Student: The target is bacterial ribosomal large subunit pseudouridine synthase B: MAERLQKVMAQAGVASRRASEKLITEGQVTVNGKRVTELGTKVEPNDKIEVNGTPVEGNEKRFISY

The starting antibody Fv is: VH: QVQLVQSGAEVKKPGSSVKVSCKASGGDLDSSSISWVRQAPGQGLEWMGWIISLIGLVNYAQKFQGRVIITADESSNTAYMELNSLKSEDTAVYYCAKSILIYDDSSGGSSPSWVFIWGQGTMVTVSS VL: DIVLTQTPLSLPVSLGDQASISCRSSQSLVDINGDTNLHWYLQKPGQSPKLLIYKVSNRLSGVPDRFSGSGSGTDFTLKISRVEAEDLGVYFCSQHDESMRLTFGAGTKLELK

Predicted complex (target, then binder):
Amino acid sequence: MAERLQKVMAQAGVASRRASEKLITEGQVTVNGKRVTELGTKVEPNDKIEVNGTPVEGNEKRFISY
Amino acid sequence: QVQLVQSGAEVKKPGSSVKVSCKASGGDLDSSSISWVRQAPGQGLEWMGWIISLIGLVNYAQKFQGRVIITADESSNTAYMELNSLKSEDTAVYYCAKSILIYDDSSGGSSPSWVFIWGQGTMVTVSS
Amino acid sequence: DIVLTQTPLSLPVSLGDQASISCRSSQSLVDINGDTNLHWYLQKPGQSPKLLIYKVSNRLSGVPDRFSGSGSGTDFTLKISRVEAEDLGVYFCSQHDESMRLTFGAGTKLELK
């Protein structure tokens, strides 16, 4: 099921949904290696989401959630 | 226009630590990456690491892992770089640099480019 | 780690000369988006580096058109068609990877003969 990128980032504990939107628009986020800046972007469950090369899945403890 | 203003020059003894500040005006630091880069006298530029303060994410160059601590204070819009166990070869100018996105209309550019805005630099001298 | 090798390290010129500076990368700088994240900076004495050209060939606003960049893959060139006194200083090529790790060439000092 495809979900909005900022929602998936928030569910993964990277940041709040609004903070995740800032990261996206500032060009810090990639999906399967491709940089994404549009807030309408949707992702699939197996897509690899990274913040400047750090995978969001399996790295929840490295992020501070707001 | 975003500007980065760094703290003043420092003279340190070997074995001590230094903490350099980098304050942004005209824009927030929090969601962009803030890199620290140094330049020894007459030498090239050497990347030390970056922070995204909004999420507390850091990435350090392997050479500095264990000696460098990069932090930020969102309330003061300021990033910090602390380098521990200073040696004479750590004598350098230390720069902060903020990533920004540029959209290039001339190339039909819907694909943004990352470039950096640099602070003025902070001279750190390590001598006995 | 990506290595950027600049040649020459010192480039003596007379005002009005053409200047050409090479930057060679140890591996392709083309990212998954097809962008080549190779940039050129000028550092004047006592100043921070200033961006001239981003992504190989794009001049930053306000940079004179006598500066041009070219290249692809691993081989890149910065050219100055007619050197002026304000162009003297050290030129660096720079790259960033997908993790925003930065690498710099050793620099090319453009100086008067």

Tutor: All the structures and binding effects we discuss are predicted, not measured.

Student: Numbering sequentially along each chain, the first mutant changes heavy-chain Leu57 to Ser. The leucine rests against target Val51, Thr54, Arg62 and Phe63. Is the binder improved?

Tutor: It appears not; predicted binding worsens, and the starting design remains the baseline. No reliable pose emerges, but small, polar serine probably cannot cover that largely hydrophobic patch.

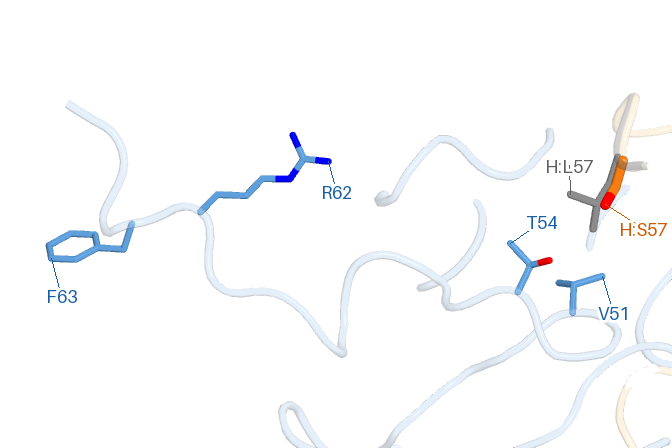
Heavy-chain Leu57 to Ser, with the old side chain gray, the new one orange, and target Val51, Thr54, Arg62 and Phe63 blue. Dashes in these pictures mark polar contacts in a single prediction; a bond that most other predictions lack is treated as absent in the text.

Student: Next come heavy-chain Leu54 to Val and Ser99 to Ala. The leucine touches target Ala19 and Leu23, while the serine grazes target Gln28. Does this mutant bind more or less avidly?

Tutor: Far less avidly, the prediction suggests, and its placement is uncertain. Shorter valine may fail to reach the target helix, though either change could be responsible.

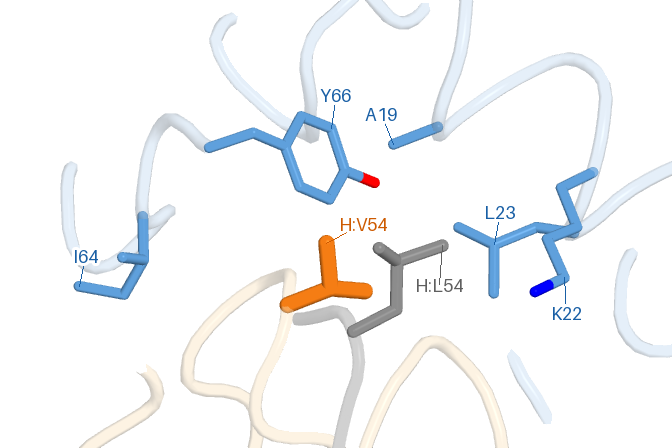
Heavy-chain Leu54 to Val, near target Ala19, Lys22 and Leu23.

Student: Heavy-chain Trp114 hydrogen-bonds to the target's Glu26 backbone and lies against its Gly27, Gln28 and Arg35. Light-chain Glu98 just brushes target Asn52 and Gly53. Frankly, is Trp114 to Glu with Glu98 to Tyr bad news?

Tutor: No, good news: predicted binding rises, and both enter the baseline. Heavy-chain Glu114 forms a salt bridge with target Arg35 and a hydrogen bond with target Gln28, which loses its bond to heavy-chain Ser31. Light-chain Tyr98 meets target Thr30 and Arg35 and bonds backbone to backbone with target Gly53. Charge pairing and added aromatic surface may both contribute.

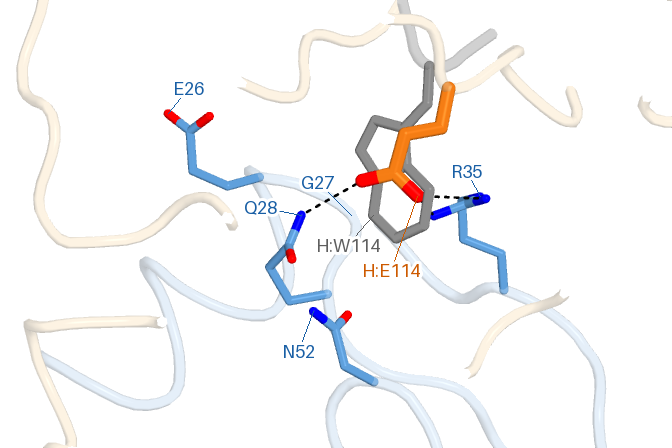
Heavy-chain Trp114 to Glu, near target Glu26, Gly27, Gln28 and Arg35.

Student: Heavy-chain Leu101 sits against target Glu26 and Gly27. Give me a call on Leu101 to Tyr: keep, cut, or indifferent?

Tutor: Cut; computed binding worsens sharply. There is no dependable pose to inspect, but the larger ring may fit poorly where the target helix ends.

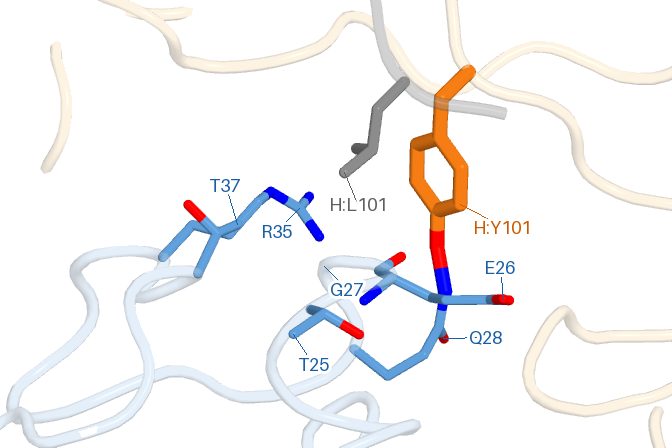
Heavy-chain Leu101 to Tyr, near target Thr25, Glu26 and Gly27.

Student: Heavy-chain Asp28 makes a salt bridge with target Lys22, and heavy-chain Ile52 contacts target Gln28 and Asn52. Do Asp28 to Tyr and Ile52 to Leu improve the binder?

Tutor: It appears not; modelled binding worsens. The tyrosine finds no lasting partner, and the leucine touches target Leu23 and Gln28, leaving Asn52. Either the lost charge pair or leucine's different branching could explain it.

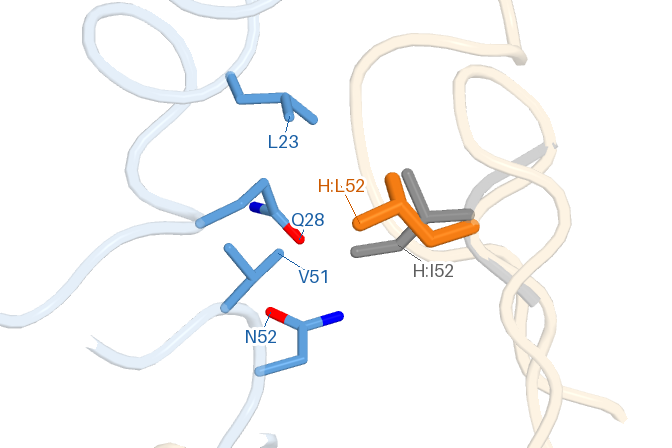
Heavy-chain Ile52 to Leu, among target Leu23, Gln28, Val51 and Asn52.

Student: Now take heavy-chain Ile52 to Thr with Leu101 to Tyr, replacing the side chains that touch target Gln28 and Asn52, and target Glu26 and Gly27, respectively. Is binding more or less avid?

Tutor: Much less avid in the prediction, with no trustworthy pose. The tyrosine was already very costly alone, so this says little about threonine.

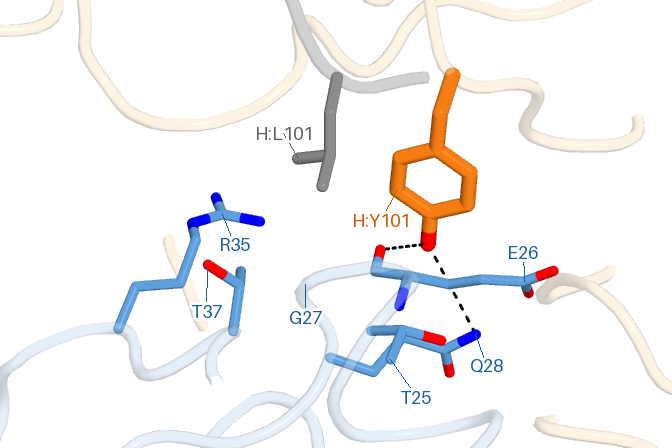
Heavy-chain Leu101 to Tyr, with target Glu26, Gly27, Gln28 and Thr37.

Student: Is heavy-chain Asp28 to Glu with Leu101 to Gly bad news? The aspartate pairs with target Lys22, and the leucine covers target Glu26 and Gly27.

Tutor: Yes, predicted binding suffers badly. Neither new residue holds a contact, even though glutamate keeps the charge. Heavy-chain Ile52 also leaves target Asn52, and heavy-chain Glu114 loses its bond to target Gln28. New contacts elsewhere with target Leu23, Lys34 and Arg35 apparently cannot compensate. Side-chain length may matter at both positions.

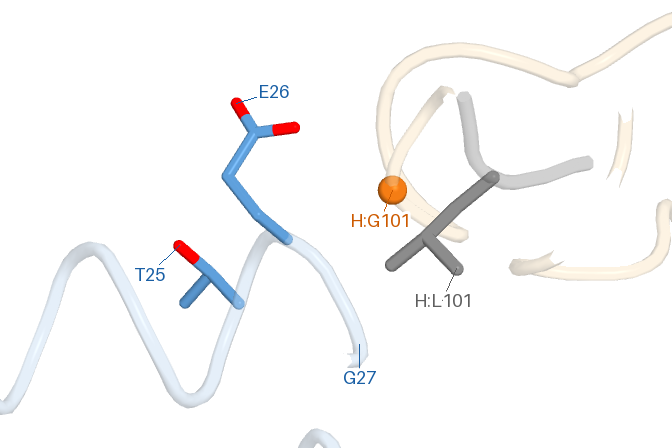
Heavy-chain Leu101 to Gly near target Thr25, Glu26 and Gly27, with the old binder laid onto the new pose.

Student: Heavy-chain Trp50 leans on target Asn52, and light-chain Tyr98 engages target Thr30, Arg35 and Gly53. What is your call on Trp50 to Asn with Tyr98 to Leu?

Tutor: Cut; expected binding drops steeply. Removing two aromatic rings plausibly costs packing surface, but the pose is unresolved and their effects cannot be separated.

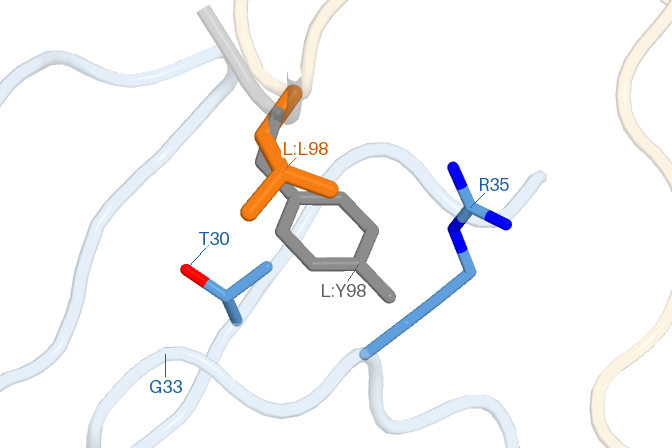
Light-chain Tyr98 to Leu, near target Thr30, Gly33 and Arg35.

Student: Light-chain His96 has no stable target contact, while Tyr98 has those same three partners. Is the binder improved by light-chain His96 to Asp and Tyr98 to His?

Tutor: It appears not; predicted binding is far weaker, with no convincing pose. A new charge might disturb the loop, or histidine might pack less well than tyrosine, but both are guesses.

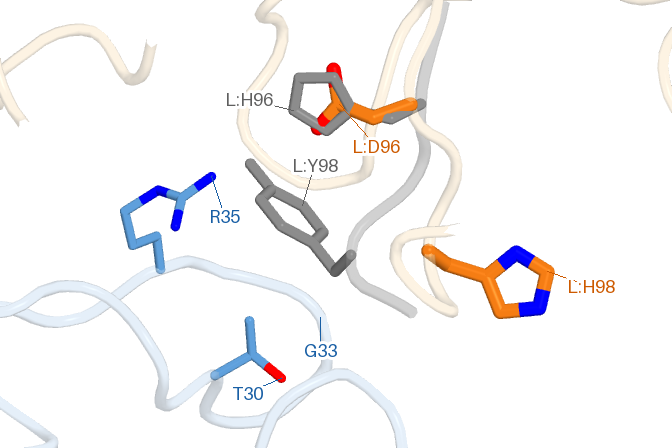
Light-chain His96 to Asp and Tyr98 to His, laid onto the earlier design's pose near target Thr30, Gly33 and Arg35.

Student: Heavy-chain Ser33 has a backbone hydrogen bond with target Gln28, and heavy-chain Ile100 makes no consistent contact. After Ser33 to Thr and Ile100 to Val, is binding more or less avid?

Tutor: More avid, by the prediction, so both join the baseline. Threonine hydrogen-bonds to target Gln28 and Asn52, while valine still has no steady partner. Heavy-chain Asp28 gains packing against target Lys22, although heavy-chain Ile52 and light-chain Tyr98 lose theirs against target Asn52 and Thr30, respectively. Bridging two polar residues is the likeliest benefit, but an indirect effect of valine remains possible.

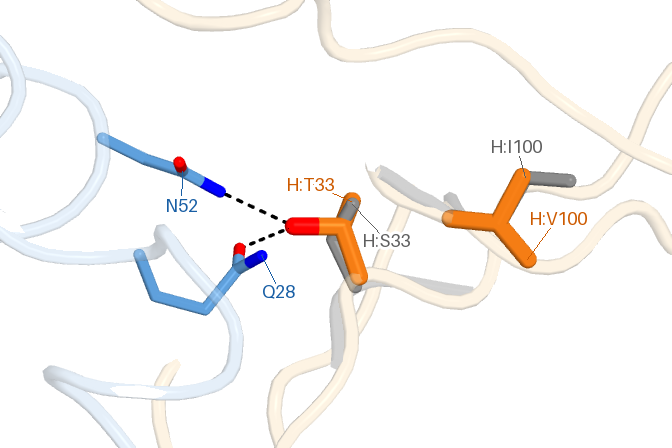
Heavy-chain Ser33 to Thr and Ile100 to Val, with target Gln28 and Asn52.

Student: In this baseline, light-chain Tyr98 hydrogen-bonds to target Thr30 and Glu50 and lies against target Gly33, Glu50 and Gly53. Honestly, is Tyr98 to Lys bad news?

Tutor: No, it's neutral; computed binding is about the same, and tyrosine stays. Lysine makes only a backbone-to-backbone bond with target Gly53, which suggests that the ring's contacts are dispensable here.

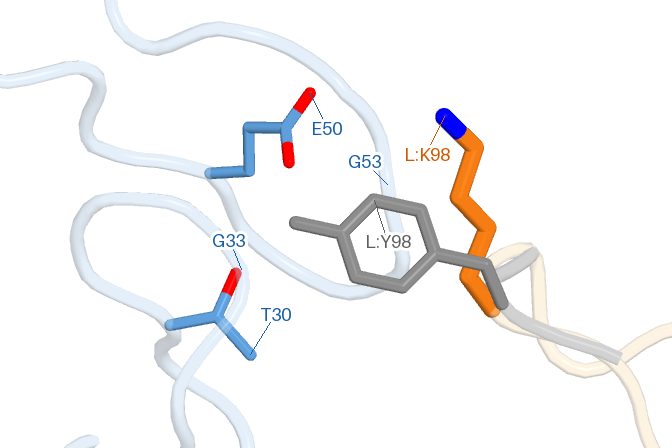
Light-chain Tyr98 to Lys, near target Thr30, Gly33, Glu50 and Gly53.

Student: Heavy-chain Asp30 forms a salt bridge with target Lys22, and heavy-chain Ser111 skims target Arg35. For Asp30 to Gly with Ser111 to Gly, is it keep, cut, or indifferent?

Tutor: Indifferent; predicted binding is flat, and the baseline stands. Neither glycine holds on to the target, and heavy-chain Asp28 loses its packing against target Lys22. The deleted salt bridge may be worth little because that second aspartate remains near the lysine.

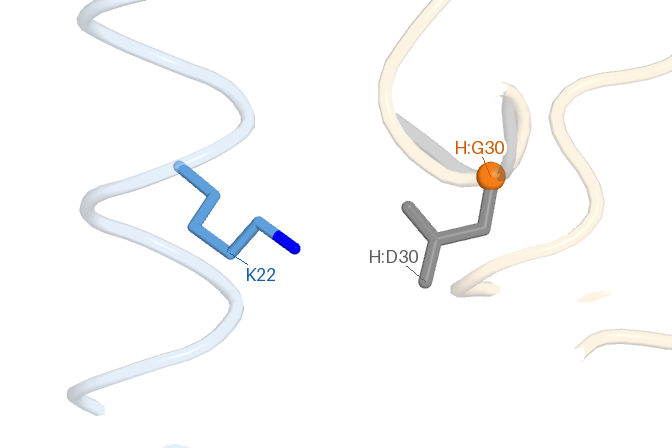
Heavy-chain Asp30 to Gly, beside target Lys22.

Student: Heavy-chain Ser31 presses against target Lys22 and Glu26. Does Ser31 to Gly improve the binder?

Tutor: It appears so; modelled binding strengthens, and glycine enters the baseline. It makes only glancing contacts itself, but heavy-chain Ser32 gains a backbone hydrogen bond with target Glu26. Heavy-chain Ile52 and Leu57 pick up packing against target Asn52 and Arg62, respectively, while heavy-chain Asp28 loses some against target Lys22. A smaller, more flexible residue probably lets the loop settle against the helix.

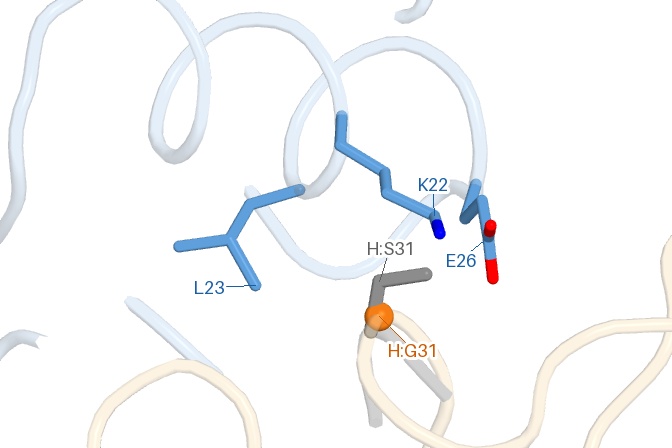
Heavy-chain Ser31 to Gly, beside target Lys22, Leu23 and Glu26.

Student: Heavy-chain Ile52 touches target Gln28 and Asn52, and heavy-chain Val58 has a backbone hydrogen bond with target Arg62. After Ile52 to Gln and Val58 to Pro, does the mutant bind more or less avidly?

Tutor: Far less avidly, it seems from the prediction. Glutamine reaches target Leu23 and bonds to target Asn52, but proline keeps no contact. The heavy chain also loses its Asp30 salt bridge to target Lys22, its Ser32 bond to target Glu26 and its Ile55 backbone bond to target Ile64. Proline's rigid backbone, a polar group in a packed site, or both may displace the loops.

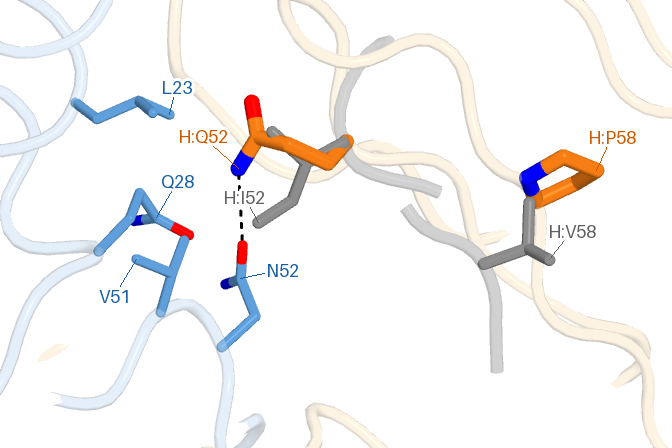
Heavy-chain Ile52 to Gln and Val58 to Pro, with target Leu23, Gln28, Val51 and Asn52.

Student: Heavy-chain Glu114 bonds to target Gln28 and pairs with target Arg35, while light-chain Ile32 rests on target Gly33. Is Glu114 to Ile with Ile32 to Gly bad news?

Tutor: No, good news: predicted binding rises, and both carry into the baseline. The new isoleucine lies against target Gly27 and Arg35, and the glycine only skirts target Gly33 and Lys34. Light-chain Asn33 now packs against target Arg35 and bonds to its backbone, though light-chain Tyr98 loses packing with target Thr30. Nonpolar contact and a resettled light-chain loop may outweigh the salt bridge, but neither change can be credited alone.

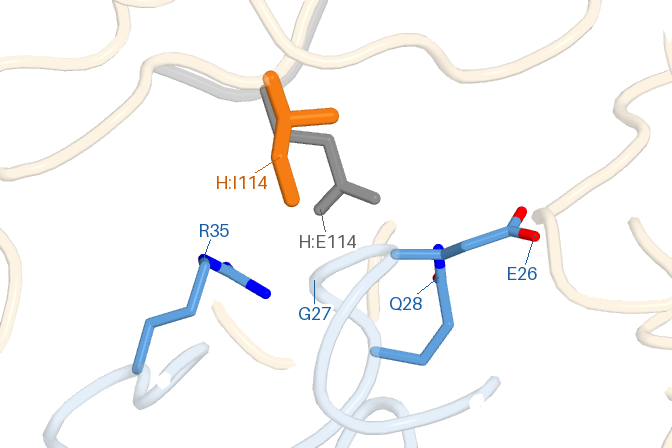
Heavy-chain Glu114 to Ile, near target Glu26, Gly27, Gln28 and Arg35.

Student: Heavy-chain Asp28 still pairs with target Lys22, and heavy-chain Leu101 touches target Glu26. What is the call on Asp28 to Asn with Leu101 to Phe?

Tutor: Cut; computed binding is far worse. Phenylalanine spreads over target Glu26, Gly27 and Thr37, and light-chain Tyr98 gains contacts with target Thr30 and Gly33. However, neutral asparagine loses the salt bridge, and heavy-chain Ile55 leaves target Val14. The ring may win local contact at the expense of the wider fit, and the lost charge may add to the cost.

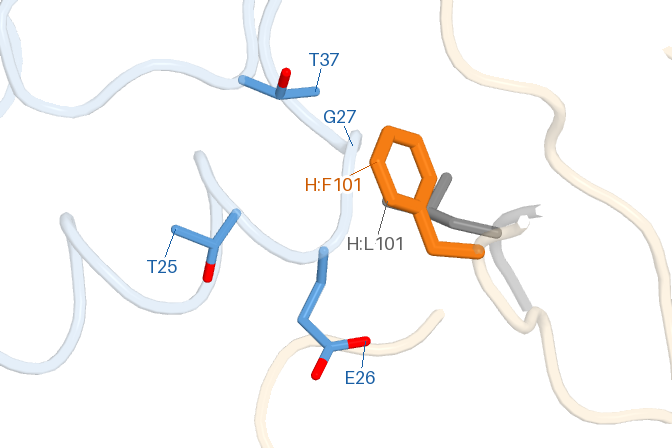
Heavy-chain Leu101 to Phe, near target Thr25, Glu26, Gly27 and Thr37.

Student: Which design is best overall?

Tutor: The one carrying heavy-chain Ser31 to Gly, Ser33 to Thr, Ile100 to Val and Trp114 to Ile, plus light-chain Ile32 to Gly and Glu98 to Tyr. It is predicted to bind far better than the start, with a confidently modelled interface.

Its sequence is: VH: QVQLVQSGAEVKKPGSSVKVSCKASGGDLDGSTISWVRQAPGQGLEWMGWIISLIGLVNYAQKFQGRVIITADESSNTAYMELNSLKSEDTAVYYCAKSVLIYDDSSGGSSPSIVFIWGQGTMVTVSS VL: DIVLTQTPLSLPVSLGDQASISCRSSQSLVDGNGDTNLHWYLQKPGQSPKLLIYKVSNRLSGVPDRFSGSGSGTDFTLKISRVEAEDLGVYFCSQHDYSMRLTFGAGTKLELK

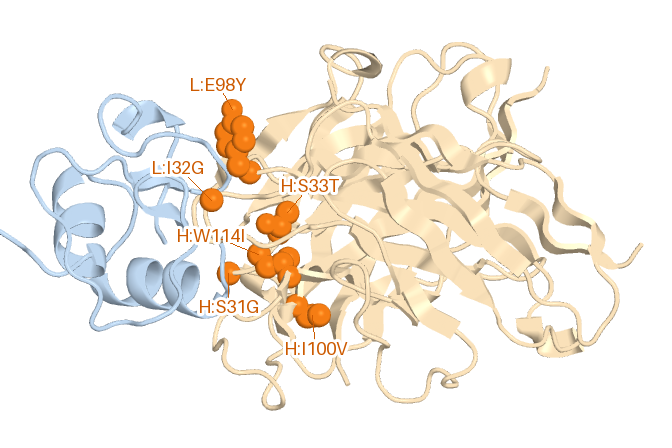
The final complex, with the target pale blue, the binder pale orange and side chains that differ from the start as orange spheres.

Student: So what does this target want from a binder?

Tutor: The predictions favor hydrophobic heavy-chain Leu54, Ile55 and Leu57 over the patch that includes target Leu23, Val51 and Phe63. Around target Gln28 and Asn52, they favor hydrogen bonds from heavy-chain Thr33 and packing from heavy-chain Trp50 and Ile52. Along the target helix, they prefer heavy-chain Gly31, medium-sized Leu101 and probably acidic Asp28, although that aspartate never changes alone. Near target Arg35, nonpolar heavy-chain Ile114 together with tiny light-chain Gly32 does best, while light-chain position 98 accepts tyrosine or lysine.

They disfavor serine at heavy-chain 57 and tyrosine at heavy-chain 101. From paired changes only, they also caution against shortening heavy-chain Leu54, replacing heavy-chain Ile52, or putting proline at heavy-chain 58 or glycine or phenylalanine at heavy-chain 101.